User: The target is a DUF433 domain-containing protein from Alphaproteobacteria.

Target sequence: MATVTTRPTASVVSDPEILGGMPVVSGTRVPAETILAYIRKGADVEEIVGDYPYLPLGAREAVEFWARETGRL

Starting minibinder: LIRVERRGSYLRVTIRGRIFDQHPHPNGIILTIPKKDAALLVYDNNEIIELKGMSEREAEEVIKDALEIYEEYFIRNQ

Predicted starting complex, target first:
């Protein structure tokens, strides 16, 4: 937490009103698991943004942090 | 042409030029579309619980495609 940027950036959130509580990138309905799949195959940020141009800044990093904190990485 | 790619916990499906992602949910399935902020949660009784970023007609088409893939992919291969 202390190493997370203080700028308004992406986070992974769970809201029961969004996809039944599935973790998503904040401000979107993009599941964190979708972005994690890109991270696992080593996709660069350009590939992710090419497929999801509306993601907030820092979405890849937010999903990576979330994945490590929850044991997915 | 139908193409199904397993991507960890979800499937990426390409059918007739449409691309969507199918995610499991305890009570149904979640369908999302790459390149747009669109999502659909459908329960096992085919009740649409949440629909965002796509029209009702588009949602019906994606649901039909997902059911076709689910029967062929999960029943026959898993």
């Amino acid at each position: 937490m202390a190493t997370v940027t203080t700028r308004p950036t992406a986070s992974v959130v769970s809201d029961p009103e969004i996809l039944g509580g599935m973790p998503v990138v904040s401000g979107t309905r993009v599941p964190a698991e979708t972005i994690l799949a890109y991270i696992r195959k080593g996709a660069d940020v350009e590939e992710i943004v090419g497929d999801y141009p509306y993601l907030p800044l820092g979405a890849r990093e937010a999903v990576e942090f979330w994945a490590r904190e929850t044991g997915r990485l | 042409l139908i193409r199904v790619e397993r991507r960890g916990s979800y499937l990426r499906v390409t059918i007739r030029g449409r691309i969507f992602d199918q995610h499991p949910h305890p009570n149904g399935i979640i369908l999302t579309i790459p390149k747009k902020d669109a999502a659909l949660l459908v329960y096992d009784n085919n009740e649409i619980i949440e629909l965002k970023g796509m029209s009702e007609r588009e949602a019906e088409e994606v649901i039909k495609d997902a059911l076709e893939i689910y029967e062929e992919y999960f029943i026959r291969n898993q």

Advisor: All structures and binding outcomes here are computational predictions, and none has been measured.

User: What does R7->Y/Y10->V/H25->M do to the binder?

Advisor: It is predicted to impair binding, so the starting sequence remains the working design. Binder Y10, on strand 2, rests against target helix residues T34 and A37, while H25 grazes target L19 and G20. Replacing R7 removes a positive charge near target K41, but valine may cover the helix less well than a ring. The variant has no reliable pose, so its contacts are unknown.

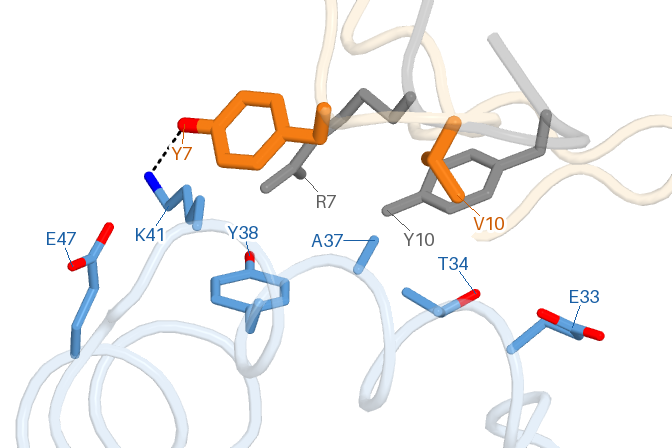
Y10->V/R7->Y near target T34, A37 and K41, with old side chains gray, new ones orange and target residues blue. These views use one predicted model apiece and draw its polar contacts as dashes; the description keeps to bonds found in a majority of the models.

User: How about Y10->K/R12->M/I30->Y?

Advisor: Predicted binding is reduced. Besides losing the Y10 ring, the binder gives up R12, which hydrogen-bonds to target Y38 and Y52. On strand 4, I30 lies against the hydrophobic target residues L19 and M22, where tyrosine may be too bulky, though no dependable structure confirms this.

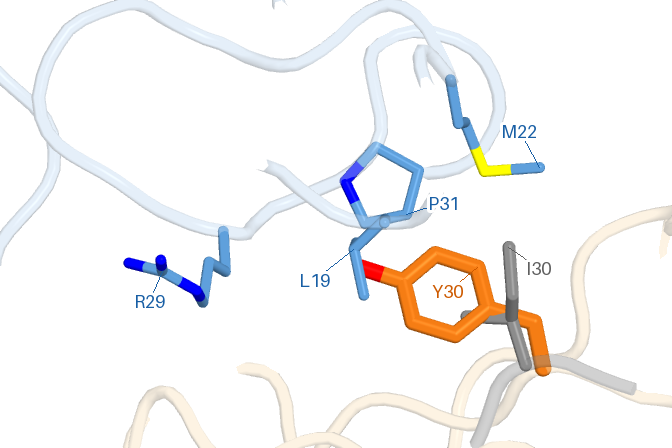
I30->Y overlaid on the earlier pose, beside target L19 and M22.

User: And Y10->N/P34->Y/D37->Y?

Advisor: This trial is predicted to destabilize the complex. Binder P34 only brushes the target, but D37, in the same loop, meets target T28 and Y54 and hydrogen-bonds to the target's R29 backbone. The new arrangement is uncertain, but tyrosine probably cannot reproduce that short carboxylate's geometry.

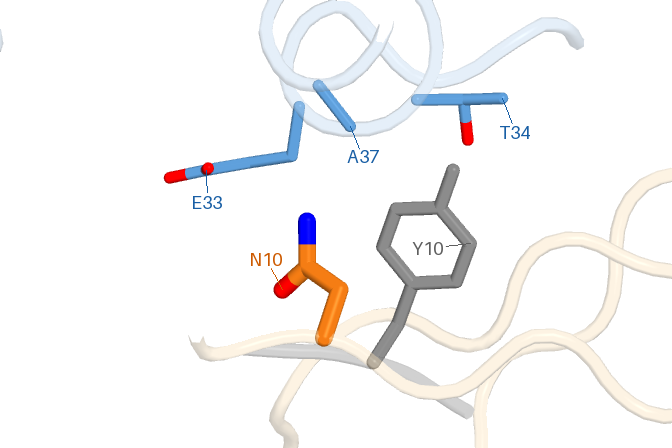
Y10->N overlaid on the earlier pose, near target E33, T34 and A37.

User: What happens with P34->I/K36->M/K52->D?

Advisor: The variant is less likely to bind, by the model. Binder K36 bonds to target Y54 through its backbone, and K52, on strand 6, leans against target R29 despite their like charges. Aspartate looks complementary but may be too short to keep that packing. With no trustworthy pose, the loop mutations are equally suspect.

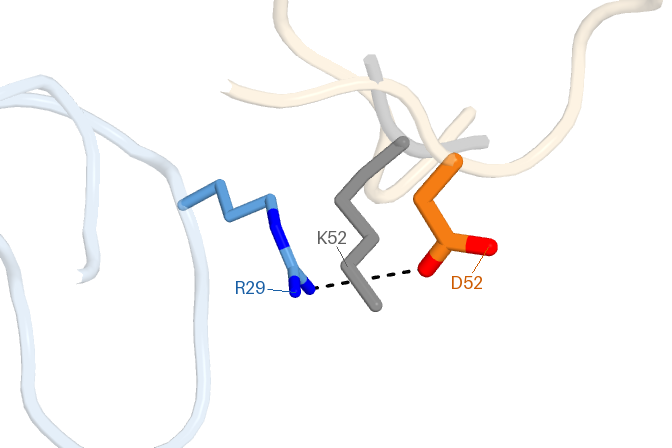
K52->D beside target R29.

User: What about R12->M/A39->Y/K52->E?

Advisor: It is predicted to be damaging, and the binder's placement is unresolved. A39, on strand 5, fits against target L19 and R29, possibly leaving no room for tyrosine. Any attraction between the new glutamate and target R29 seems insufficient to offset the accompanying mutations.

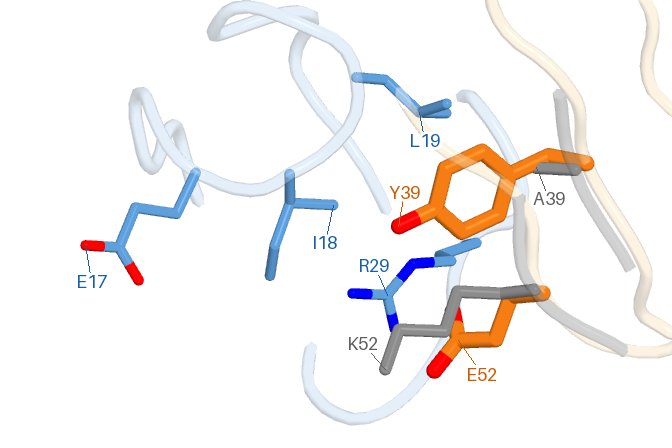
A39->Y/K52->E overlaid on the earlier pose, near target L19 and R29.

User: How does H23->R/K35->L/E50->P fare?

Advisor: Predicted binding is reduced, with no convincing pose. Binder H23 contacts target M22 and P31, while K35 and E50 form salt bridges with target D51 and R29, respectively. Neither leucine nor proline can make such a bridge, and proline may also distort strand 6.

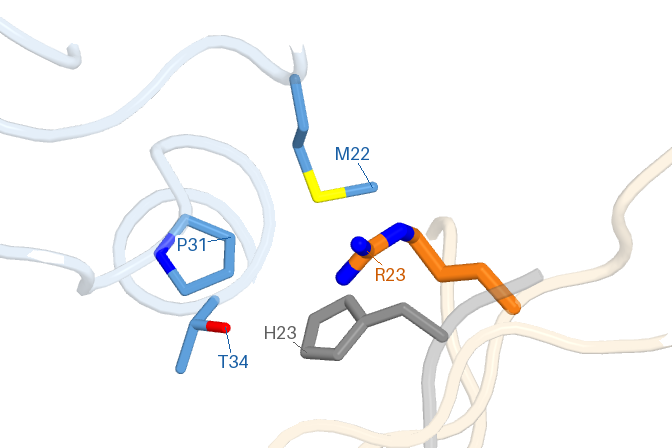
H23->R overlaid on the earlier pose, beside target M22 and P31.

User: And Y10->V/I33->Q/K35->I?

Advisor: These mutations are predicted to impair binding. They again remove the Y10 ring and the K35 charge that pairs with target D51. Binder I33 has no consistent target contact, so glutamine might act through the binder's own fold. The model cannot place this variant reliably.

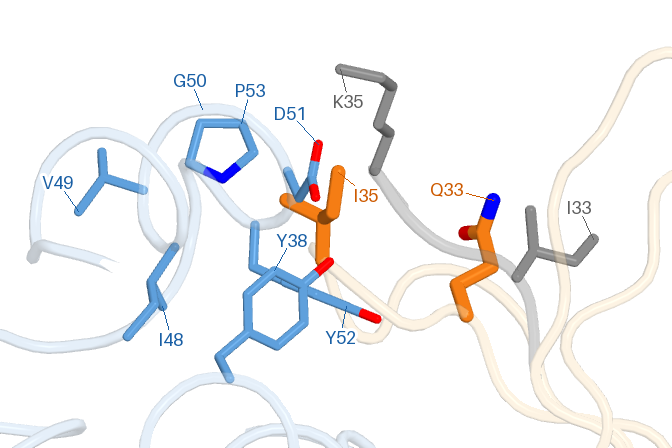
K35->I/I33->Q overlaid on the earlier pose, near target G50, D51 and Y52.

User: What does D21->F/K36->F/D37->E do?

Advisor: It is predicted to destabilize the complex. Binder D21, on strand 3, only skims target T34 and Y52. Glutamate keeps the charge of D37, but its extra length may spoil the hydrogen bond to the target's R29 backbone. The pose is uncertain, and either phenylalanine could also be responsible.

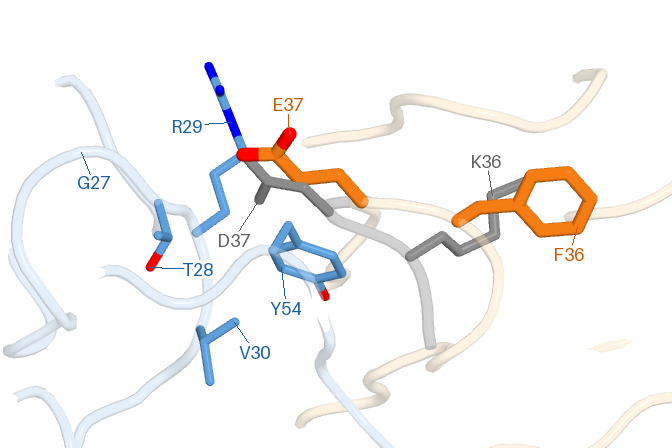
D37->E/K36->F near target T28, R29 and Y54.

User: How about R12->M/P34->W/D37->M?

Advisor: By the model, this variant is less likely to bind, so the working design is still the starting one. Methionine cannot replace the side-chain hydrogen bonds of R12 or D37, and tryptophan may crowd target D51 and Y52, which P34 only brushes. No credible pose is available to check this.

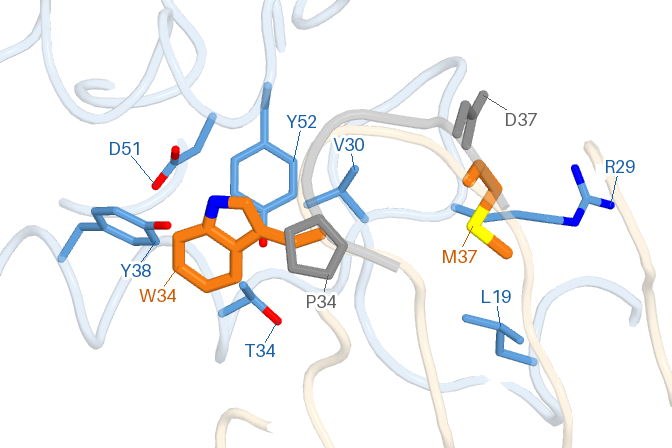
D37->M/P34->W overlaid on the earlier pose, near target R29, D51 and Y52.

User: What about Y10->F/K52->H/E60->R?

Advisor: Predicted binding is greatly improved, and this becomes the working design. Binder F10 keeps the packing against target T34 and A37, so the tyrosine hydroxyl appears dispensable. H52 still rests on target R29, and because histidine is mostly neutral, it plausibly relieves the repulsion that lysine brings. Position 60, in the binder's helix, has no stable target contact before or after.

Elsewhere, binder S9 gains a hydrogen bond to target E33, the K35 backbone bonds to target Y52 and Y54 instead of D51, and binder R12 loses its bond to target Y38. The gain cannot be assigned to any single mutation.

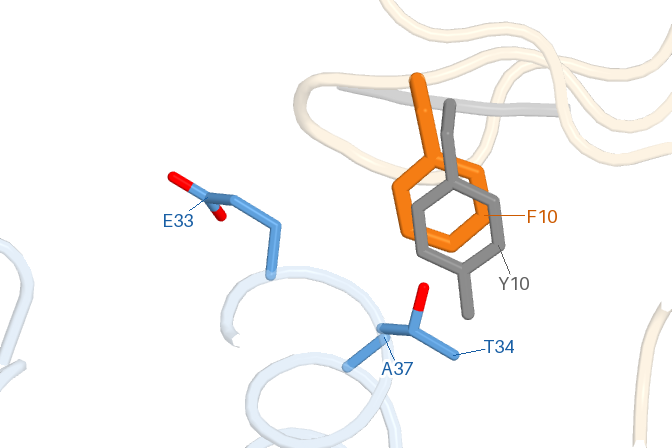
Y10->F beside target E33, T34 and A37.

User: What happens with I30->M/K36->W/D37->V?

Advisor: It is predicted to be highly damaging relative to the new working design, leaving no reliable pose. Valine lacks the D37 carboxylate that bonds to the target's R29 backbone. Flexible methionine may also fit target L19 and M22 less snugly than I30, while tryptophan adds considerable bulk to the loop.

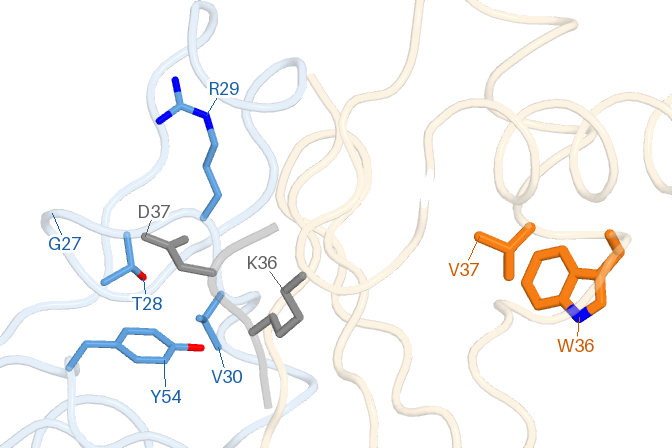
D37->V/K36->W overlaid on the earlier pose, near target T28, R29 and Y54.

User: And P24->N/H25->F/Y70->K?

Advisor: This trial is predicted to improve binding, and its mutations join the working design. On strand 3, H25 only grazes target L19 and G20, whereas F25 packs against G20. Glycine leaves its backbone exposed, which may suit a flat, nonpolar ring. Binder position 24 still just skims target M22, and position 70, in the helix, makes no steady contact. F25 is the likeliest contributor, but its effect is not isolated.

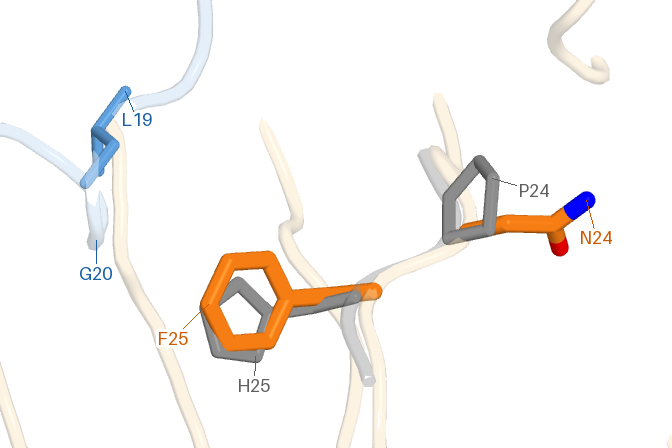
H25->F/P24->N near target L19 and G20.

User: How does F10->I/H23->F/P34->M fare?

Advisor: It is predicted to destabilize the complex severely. Binder F10 spans target E33, T34 and A37, a surface that branched isoleucine may cover poorly. Phenylalanine is larger and less polar than H23 and might fit differently against target M22 and P31. Without a dependable pose, neither idea is confirmed.

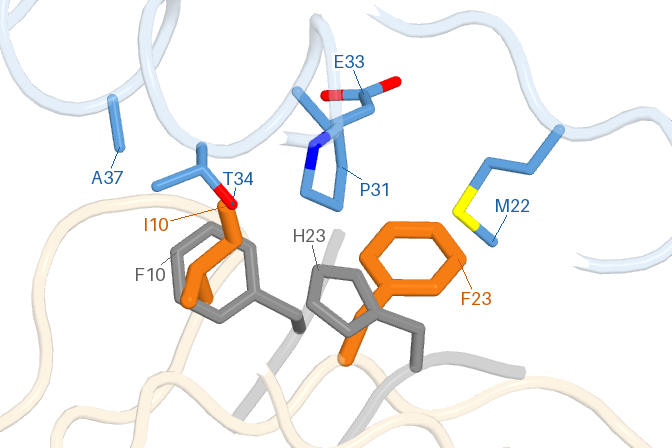
F10->I/H23->F near target M22, P31, T34 and A37.

User: What does F25->N/T32->W/H52->E do?

Advisor: Predicted binding is sharply reduced, and the binder's position becomes uncertain. T32, on strand 4, sits against target P31, where tryptophan probably lacks room. The variant also gives up the rings that contact target G20 and R29, and once more an acidic residue at binder position 52 does not rescue a combination.

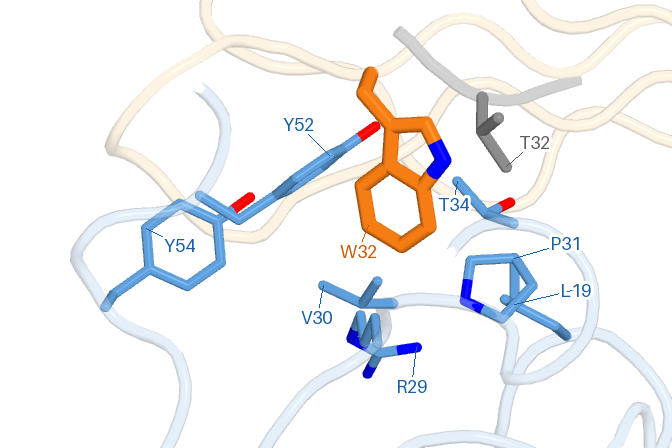
T32->W among target residues including R29, P31 and Y52.

User: How about I30->Y/A39->M/L40->M?

Advisor: The model makes this variant far less likely to bind and cannot settle its placement. Binder I30 and A39 both press against target L19, which L40 touches only lightly. Enlarging positions 30 and 39 may overfill this patch, consistent with the earlier trials containing I30->Y or A39->Y.

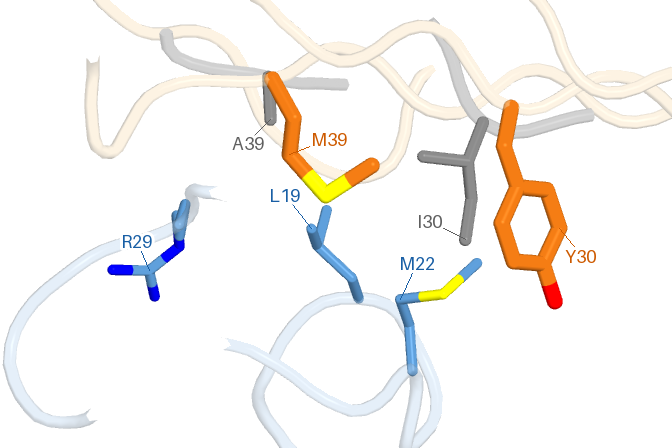
I30->Y/A39->M overlaid on the earlier pose, near target L19, M22 and R29.

User: And H23->Q/T32->F/P34->A?

Advisor: These mutations are predicted to impair binding greatly. Binder H23 and T32 both contact target P31, so two of its partners change at once. As with tryptophan, phenylalanine at position 32 may be too large, although no trustworthy structure shows a clash.

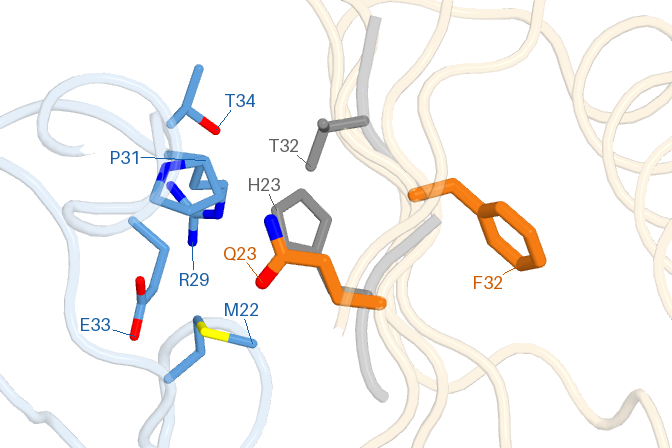
H23->Q/T32->F overlaid on the earlier pose, near target M22 and P31.

User: What about F25->L/K36->T/E50->R?

Advisor: It is predicted to be very damaging, so the working design stays. Binder E50 lies against target I18 and L19, hydrogen-bonds to the L19 backbone and forms a salt bridge with target R29. R50 keeps none of these, plausibly because the two arginines repel. Binder H52 also loses its packing against target R29, while D37 gains some.

Binder L25 only brushes target M22 instead of covering G20. T36 retains the backbone hydrogen bond to target Y54, so the contacts point more toward the other two mutations.

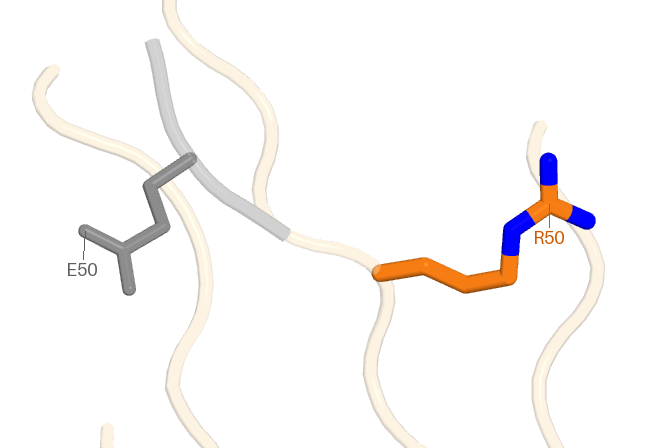
E50->R with the old binder overlaid on the new pose and no target residue close enough to draw.

User: Which design is best overall?

Advisor: The one carrying Y10->F/P24->N/H25->F/K52->H/E60->R/Y70->K, whose predicted binding is greatly improved over the start, with a confidently modelled interface.

Its sequence: LIRVERRGSFLRVTIRGRIFDQHNFPNGIILTIPKKDAALLVYDNNEIIELHGMSEREAREVIKDALEIKEEYFIRNQ

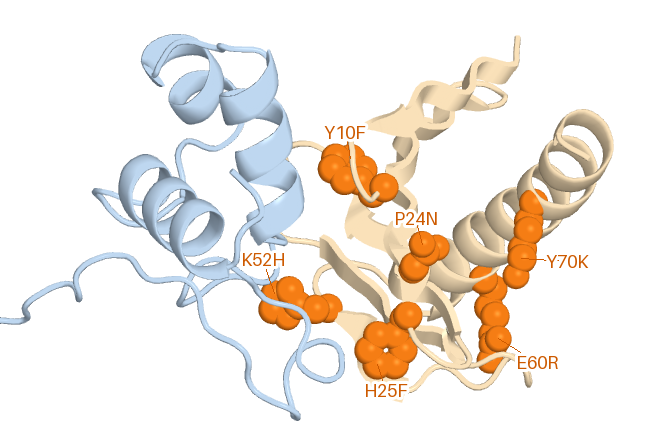
The whole final complex, with the target pale blue, the binder pale orange and side chains that differ from the start as orange spheres.

User: What does this target want from a binder?

Advisor: The predictions favor close nonpolar packing around the target loop holding L19, G20 and M22, supplied by binder I30, L41, a small A39 and an aromatic F25. They also favor H23 and a compact T32 against target P31, and a ring at binder position 10 on the target helix, with S9 bonding to target E33.

Around target R29, the preferred binder residues are an acidic E50 for the salt bridge, a short D37 to bond with the target backbone and a mostly neutral H52 for packing. A positive K35 complements target D51, and the backbone of binder residues 35 to 37 bonds to target Y52 and Y54.

The predictions argue against extra bulk at binder positions 30, 32 and 39, losing the rings at 10 and 25, and replacing H23, K35, D37 or E50. Because every trial combines mutations, these preferences for individual positions remain inferences.